The target is a bacterial type II toxin-antitoxin system toxin of the RelE/ParE family.

Target sequence: MMDDQKRVTVAFYRTNLGREPVREWLKALDPADRKIVGDDLQTLEYGWPLGMPLCRAIRSHKGLWEVRSNLSSGRIARVLFCMVGGRMVLLHAFIKKTQKTPDHELNVAAKRMKGEKDD

Starting nanobody, numbered sequentially along the chain: QVQLQESGGGLVQAGGSLRLSCAASGNILGAILAGWYRQAPGKERELVAGITSSRQLLYADSVKGRFTISRDNAKNTVYLQMNSLKPEDTAVYYCAVLLRNAVNRDSAYQYWGQGTQVTVSS

Structure prediction before any mutation:
């Protein structure tokens, strides 16, 4: 058995009140969908960087990335993250059938990313 | 435990094709990722192509449109069809499988084959 070192490590954004929105979002998913998203995140941990269809940079917001997971229902889960010191910090997550990420979702993630990078 | 055996490597002229096979001794149907990495001299090992647990196909940008990954579930075998080969594709190609750690879900087990040399001459 070989256990190679991860290239990056998933971490959860934490609000000022100590909540972890993406962790809570994952816990609320049906078990099958949670497994799909979790597997895709682990794929990135061991294979970063990866491109479409799994992962892409958000060109409108420098430093912001998204993971795209094809859920069992046919919906697409999107997890927005940034990289800080070898950590994939999971900022915001939502489910959409469309390819384009709505501006509201991007704004939430961008605000959180600013807090992670200003330190 | 999973044992992985690659075959199909060799010497080929630029523009040619090769098909790599990876036979697995253990069940890989539920793998987080099953696929191929490569390592050229002086470079880090990189993911070339993979199949996720949700059956999404992944490719490195440098091989998109030229390489095709597939899996035969009955034979527990993963394939990499490499077309339009370039000298830059010269590397040792490794079959790899990422499996869940049932005991510690924060980590996974990455299994590797021994590697097969692919050499593309100009």
């Amino acid at each position: 058995m070989m256990d190679d070192q991860k290239r990056v490590t998933v971490a959860f954004y934490r609000t000022n009140l100590g909540r972890e929105p993406v962790r809570e979002w994952l816990k609320a998913l049906d078990p099958a969908d949670r497994k799909i998203v979790g597997d895709d995140l682990q794929t990135l941990e061991y294979g970063w960087p990866l491109g479409m269809p799994l992962c892409r940079a958000i060109r409108s917001h420098k430093g912001l990335w998204e993971v795209r997971s094809n859920l069992s229902s046919g919906r697409i889960a999107r997890v927005l993250f940034c990289m800080v010191g070898g950590r994939m910090v999971l900022l915001h997550a939502f489910i959409k059938k469309t390819q384009k990420t709505p501006d509201h979702e991007l704004n939430v993630a961008a605000k959180r990313m600013k807090g992670e990078k200003d330190d | 435990q999973v044992q992985l055996q690659e075959s199909g490597g060799g010497l080929v002229q630029a523009g040619g094709s090769l098909r790599l096979s990876c036979a697995a001794s253990g069940n890989i149907l539920g793998a987080i990722l099953a696929g191929w990495y490569r390592q050229a001299p002086g470079k880090e090992r990189e993911l070339v192509a993979g199949i996720t647990s949700s059956r999404q196909l992944l490719y490195a940008d440098s091989v998109k449109g030229r390489f095709t990954i597939s899996r035969d579930n009955a034979k527990n075998t993963v394939y990499l069809q490499m077309n339009s080969l370039k000298p830059e594709d010269t590397a040792v190609y490794y079959c790899a499988v990422l499996l869940r750690n049932a005991v510690n879900r924060d980590s996974a087990y990455q299994y590797w084959g021994q590697g097969t040399q692919v050499t593309v001459s100009s």

All structures and effects on binding described here are computed estimates, and none has been tested by experiment.

The first design carries Y109N, in the nanobody's CDR3, and here the mutation is predicted to keep binding steady. The original tyrosine only grazes the target's M2, whereas the smaller asparagine settles against it. Elsewhere, the binder's R100 and the backbone of its D106 gain hydrogen bonds to target Q42, and R100 no longer sits close to the like charge of target K35. These shifts look favorable but bring no clear net gain, so the starting sequence remains the working design.

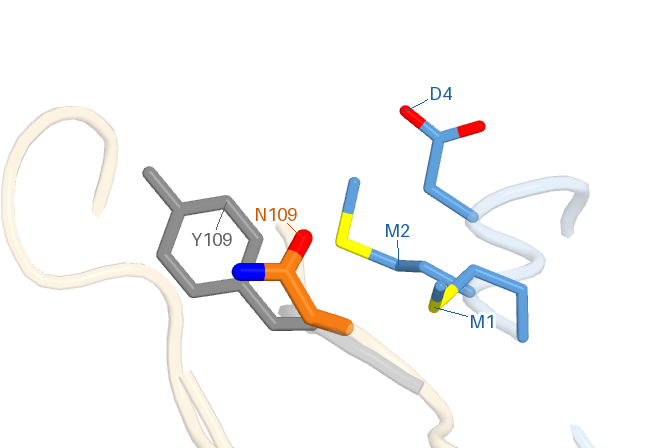
Y109N beside target M1, M2 and D4, with the old side chain in gray, the new one in orange and target residues in blue. Throughout, dashed lines are the polar contacts of just the one model drawn; some don't hold up in repeat predictions, and the text doesn't count them.

The R100Q change, also in CDR3, hurts predicted binding. The arginine forms a salt bridge with D39 on a target helix, at the price of lying near the positive K35. Glutamine is neutral, so it gives up both the attraction and the repulsion, and it hydrogen bonds to target Q42 instead. The salt bridge seems to be worth more than the new bond and the relief from K35 together. The arginine stays.

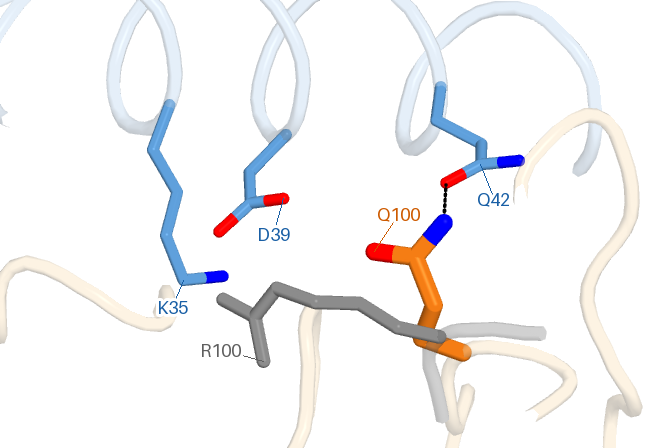
R100Q with target K35, D39 and Q42.

As a result of L33R in CDR1 and L98V in CDR3, made together, a great deal of predicted affinity is lost. In the working design, L33 rests against the target's T43 and L98 against its Y46. The mutant cannot be placed on the target reliably, so there are no new contacts to interpret. Arginine brings a charge to a greasy contact, and valine shortens the reach toward an aromatic ring. Either could be harmful, but this design cannot separate them, and both are dropped.

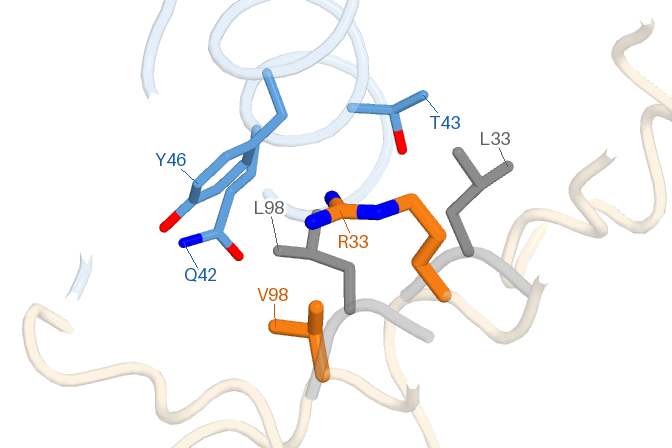
L33R and L98V with target Q42, T43 and Y46.

Here L98N, on its own, sharply lowers predicted binding. Asparagine is close to leucine in size and shape, but it presents a polar amide where leucine offers hydrocarbon to the target's Y46. Once more the model finds no dependable binding arrangement. A reasonable inference is that position 98 needs a nonpolar side chain, since an amide is costly to take out of water unless it finds hydrogen-bonding partners. The leucine is retained.

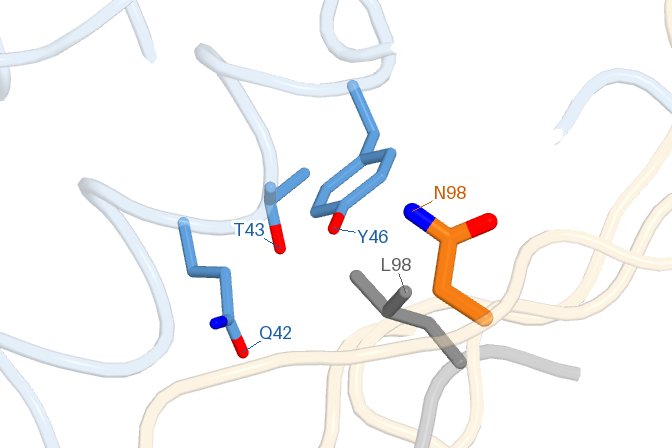
L98N with target Q42, T43 and Y46.

The A108L change in CDR3 hurts binding in the model. The alanine lies against target Y46 and also hydrogen bonds to it through the binder's backbone. Leucine touches both Y46 and Q42, but that backbone bond disappears, as does the one from binder D106 to target K6. There are gains, including a hydrogen bond from the framework's Y37 to the backbone of target Y46, but they evidently do not compensate. The bulkier side chain probably nudges the loop out of a close fit, and it is not carried forward.

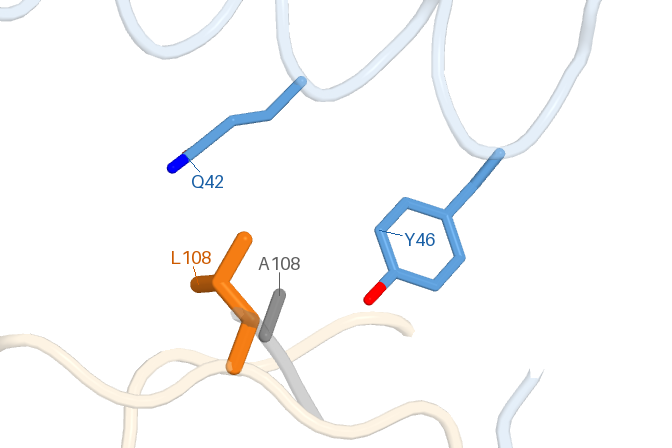
A108L with target Q42 and Y46.

As a result of R100T, affinity toward the target is expected to fall. Threonine is short and uncharged, and it makes only glancing contact with the target's D39 and Q42. The salt bridge is gone, and the binder's S54 also slips away from target I36. Together with the glutamine result, this suggests that position 100 benefits from a positive charge on a side chain long enough to reach D39. The working design is still the starting sequence.

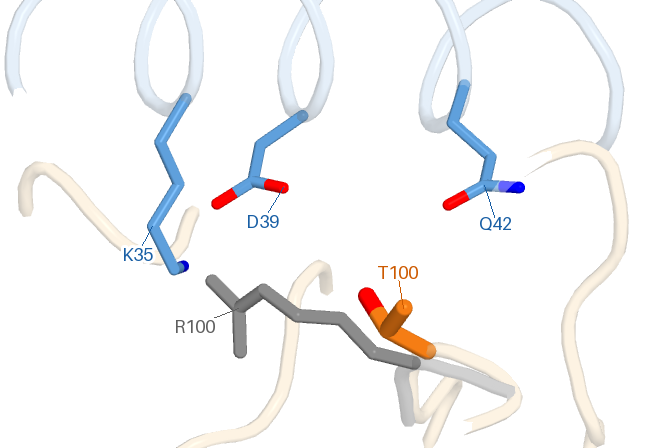
R100T with target K35, D39 and Q42.

Here R100K and Q110F, both in CDR3, together raise predicted binding. Lysine preserves the salt bridge to target D39, lies along Q42 and hydrogen bonds to it, and avoids the close approach to K35. At position 110, glutamine only brushes the target's M2, D3 and Y46. Phenylalanine presses against D3 and Y46, and its backbone pairs with that of D3, in the target's N-terminal strand. The binder's I32 also gains side-chain contact and a backbone hydrogen bond with target T43, although its L47 and S54 lose contacts.

Both mutations make chemical sense, as one keeps a useful charge and the other supplies a broad nonpolar face to a tyrosine. Because they arrive together, neither can be given the credit alone. Both enter the working design.

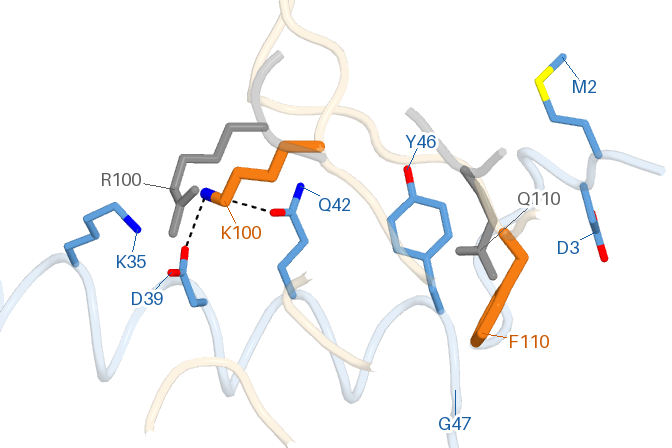
R100K and Q110F with target D3, K35, D39, Q42 and Y46.

The S54Y change in CDR2 is predicted to hurt binding badly. Serine sits at the fringe of the target's I36, D40 and N70. Tyrosine reaches further, leaning on I36 and D39 and hydrogen bonding to K35 and D39. On paper this is a richer interface, so the contacts do not explain the loss. The large ring might crowd the site, or compete for the aspartate that binder K100 uses, but these are guesses. The serine stays.

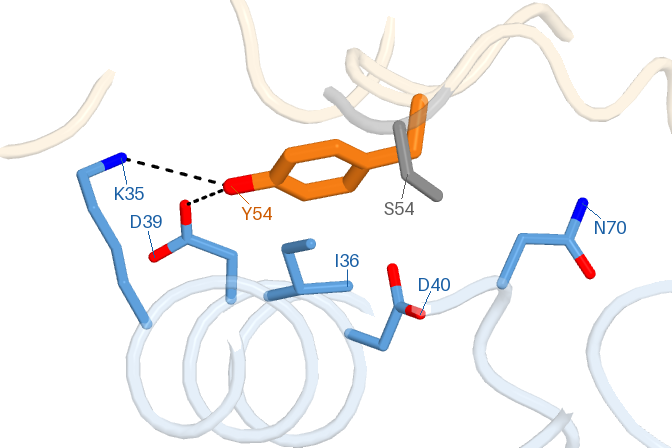
S54Y with target K35, I36 and D39.

As a result of Y109S and F110L, neighbors in CDR3, predicted affinity is lost. In the working design, Y109 now lies against the target's M2 and D4. Serine keeps the M2 contact and hydrogen bonds to D4. Leucine at 110 preserves the backbone pairing with target D3 but loses the ring's side-chain contacts with D3 and Y46, and binder I32 draws back from target T43. The missing phenylalanine ring is a plausible cause, though the serine may contribute. Neither mutation is kept.

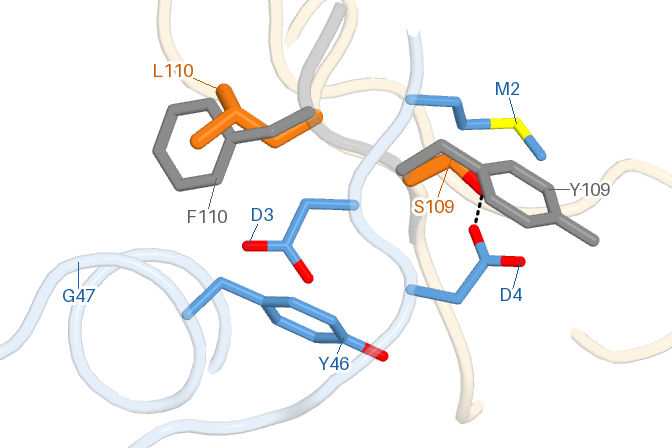
Y109S and F110L with target M2, D3, D4 and Y46.

Here F110G lowers predicted binding by a wide margin. With no side chain, the position only skims the target's M1 and D4, and both the Y46 contact and the backbone pairing with D3 vanish. The effect spreads, as binder I32 and L98 loosen from target T43 and binder K100 no longer lies along Q42. This single mutation shows that position 110 matters in the model. The ring probably braces CDR3 against the target, and glycine's flexibility may add to the cost of removing it. Phenylalanine remains in the working design.

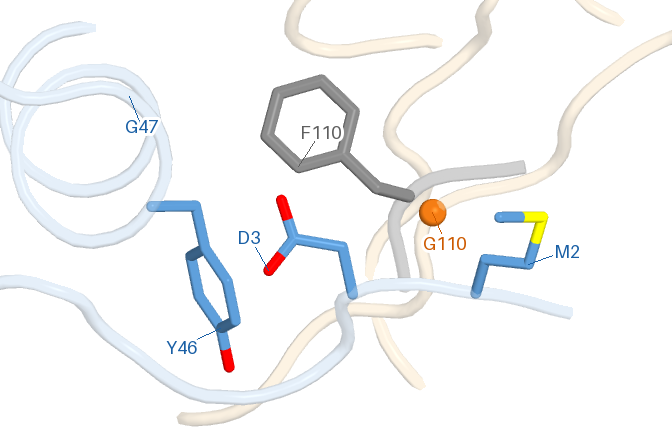
F110G with target M2, D3, Y46 and G47.

The I32L change in CDR1 helps predicted binding. Isoleucine contacts the target's D39, Q42 and T43 and makes a backbone hydrogen bond to T43. Leucine keeps that bond and the D39 and Q42 contacts, but gives up the side-chain contact with T43. Binder L33 also loses touch with T43, and K100 moves near the like charge of target K35, so the contacts offer no obvious reason for the gain. Leucine branches one carbon further from the backbone, which may let it sit more comfortably against the helix. It joins the working design.

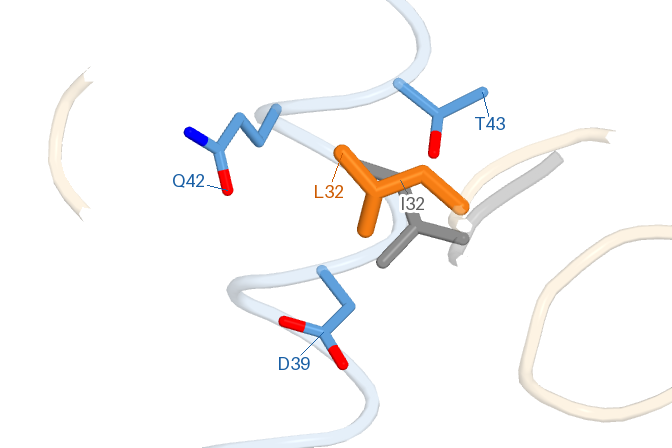
I32L with target D39, Q42 and T43.

As a result of S107I in CDR3, predicted affinity is neither gained nor lost to any clear degree. Serine and isoleucine alike lie at the very edge of the target's Q42 and Y46, and nothing else in the interface shifts. Extra hydrophobic bulk presumably helps only when it is buried against something, and this side chain is not. The working design keeps its serine.

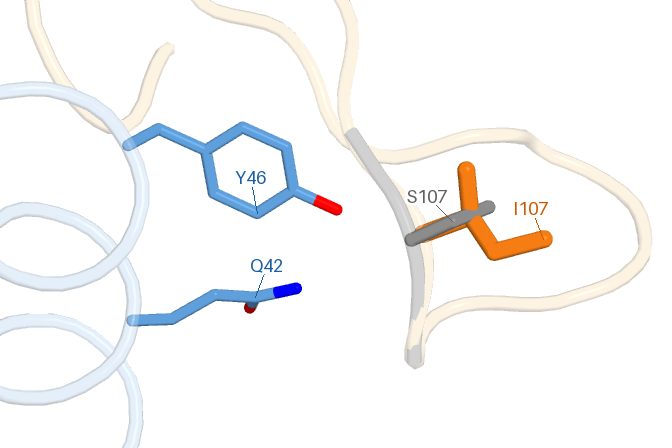
S107I with target Q42 and Y46.

Here L57T, in CDR2, leaves modeled binding about where it was. Leucine has only marginal contact with the target loop at M52 and P53, and the same is true of threonine. The binder's Q56 and L58, on either side, are the residues that engage this loop, which probably explains why a smaller, more polar side chain is tolerated between them. The mutation is not adopted.

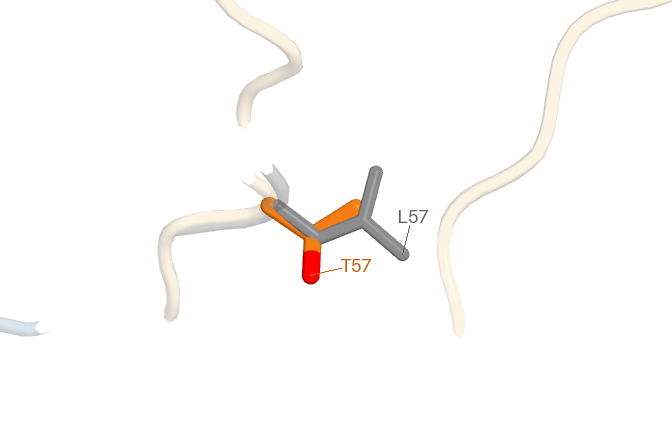
L57T, with no target residue close enough to be drawn.

The L32P change is expected to hurt binding severely. Proline keeps the contact with target D39 and the backbone hydrogen bond to T43, but it no longer reaches Q42. Binder L33 regains its contact with T43 and S53 hydrogen bonds to D39, without rescuing the design. Both isoleucine and leucine cover Q42, so losing that contact may matter. Proline's ring also restricts the backbone and could strain CDR1. The leucine stays.

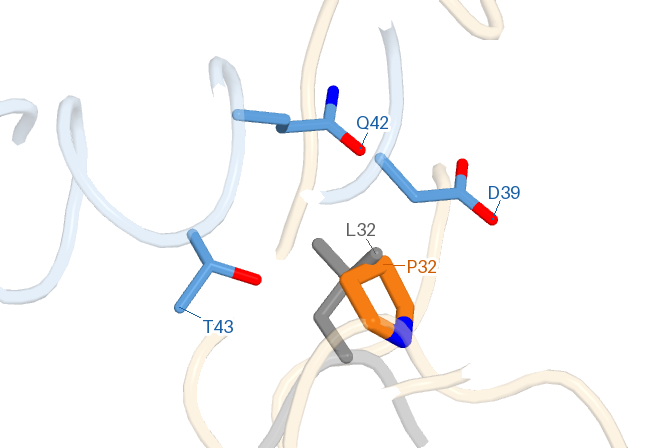
L32P with target D39, Q42 and T43.

As a result of S53K in CDR2 and Y109N in CDR3, predicted affinity is essentially unchanged. Serine at 53 has little contact with target D39, whereas lysine forms a salt bridge with it but also approaches the positive K35. Asparagine at 109 holds on to target M2 and lets go of D4. Y109N was neutral in the starting sequence, so the lysine's attraction and repulsion may roughly cancel, although opposing effects of the two mutations cannot be excluded. Neither is carried forward.

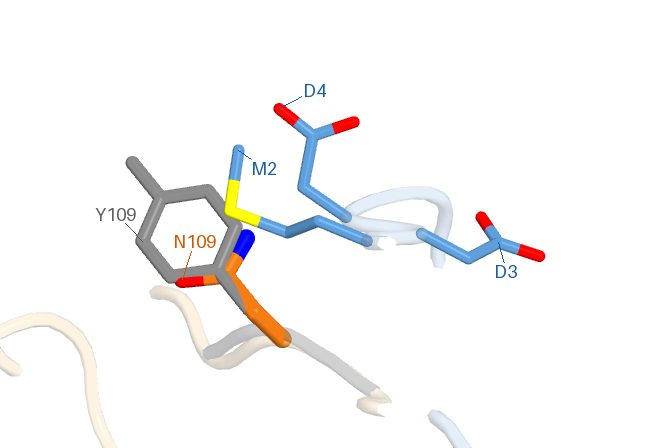
Y109N with target M2, D3 and D4.

The best design overall carries I32L, R100K and Q110F. It is predicted to bind far better than the starting nanobody, and its interface is modeled with confidence.

Final sequence: QVQLQESGGGLVQAGGSLRLSCAASGNILGALLAGWYRQAPGKERELVAGITSSRQLLYADSVKGRFTISRDNAKNTVYLQMNSLKPEDTAVYYCAVLLKNAVNRDSAYFYWGQGTQVTVSS

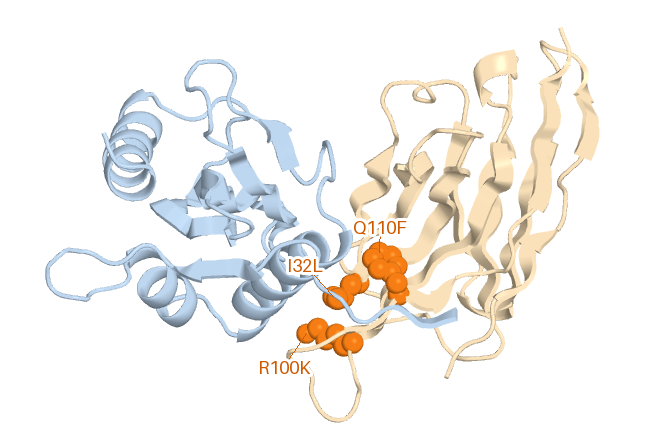
The final complex, with the target in pale blue, the binder in pale orange and the side chains that differ from the start as orange spheres.

The predictions favor a binder that covers the target's helical surface from D39 to Y46 while holding its N-terminal strand. Along the helix, they favor leucine at binder position 32, against D39 and Q42, and a long, positive side chain at 100 to pair with D39. Around target Y46, they favor a nonpolar leucine at 98, a small alanine at 108 that preserves the backbone hydrogen bond, and a phenylalanine at 110, which also links to D3. Binder Y109, Y111 and W112 extend the contact along the target's N-terminus, and Q56 and L58 cover its loop at P53 and L54, although of these only position 109 was varied.

The changes to avoid, by these predictions, are a neutral residue at 100, a polar one at 98, added bulk at 54 or 108, proline at 32 and loss of the ring at 110. Positions 57, 107 and 109 appear tolerant but offer no gain with the residues tried, and an extra positive charge aimed at D39 shows no clear benefit, perhaps because target K35 is so near.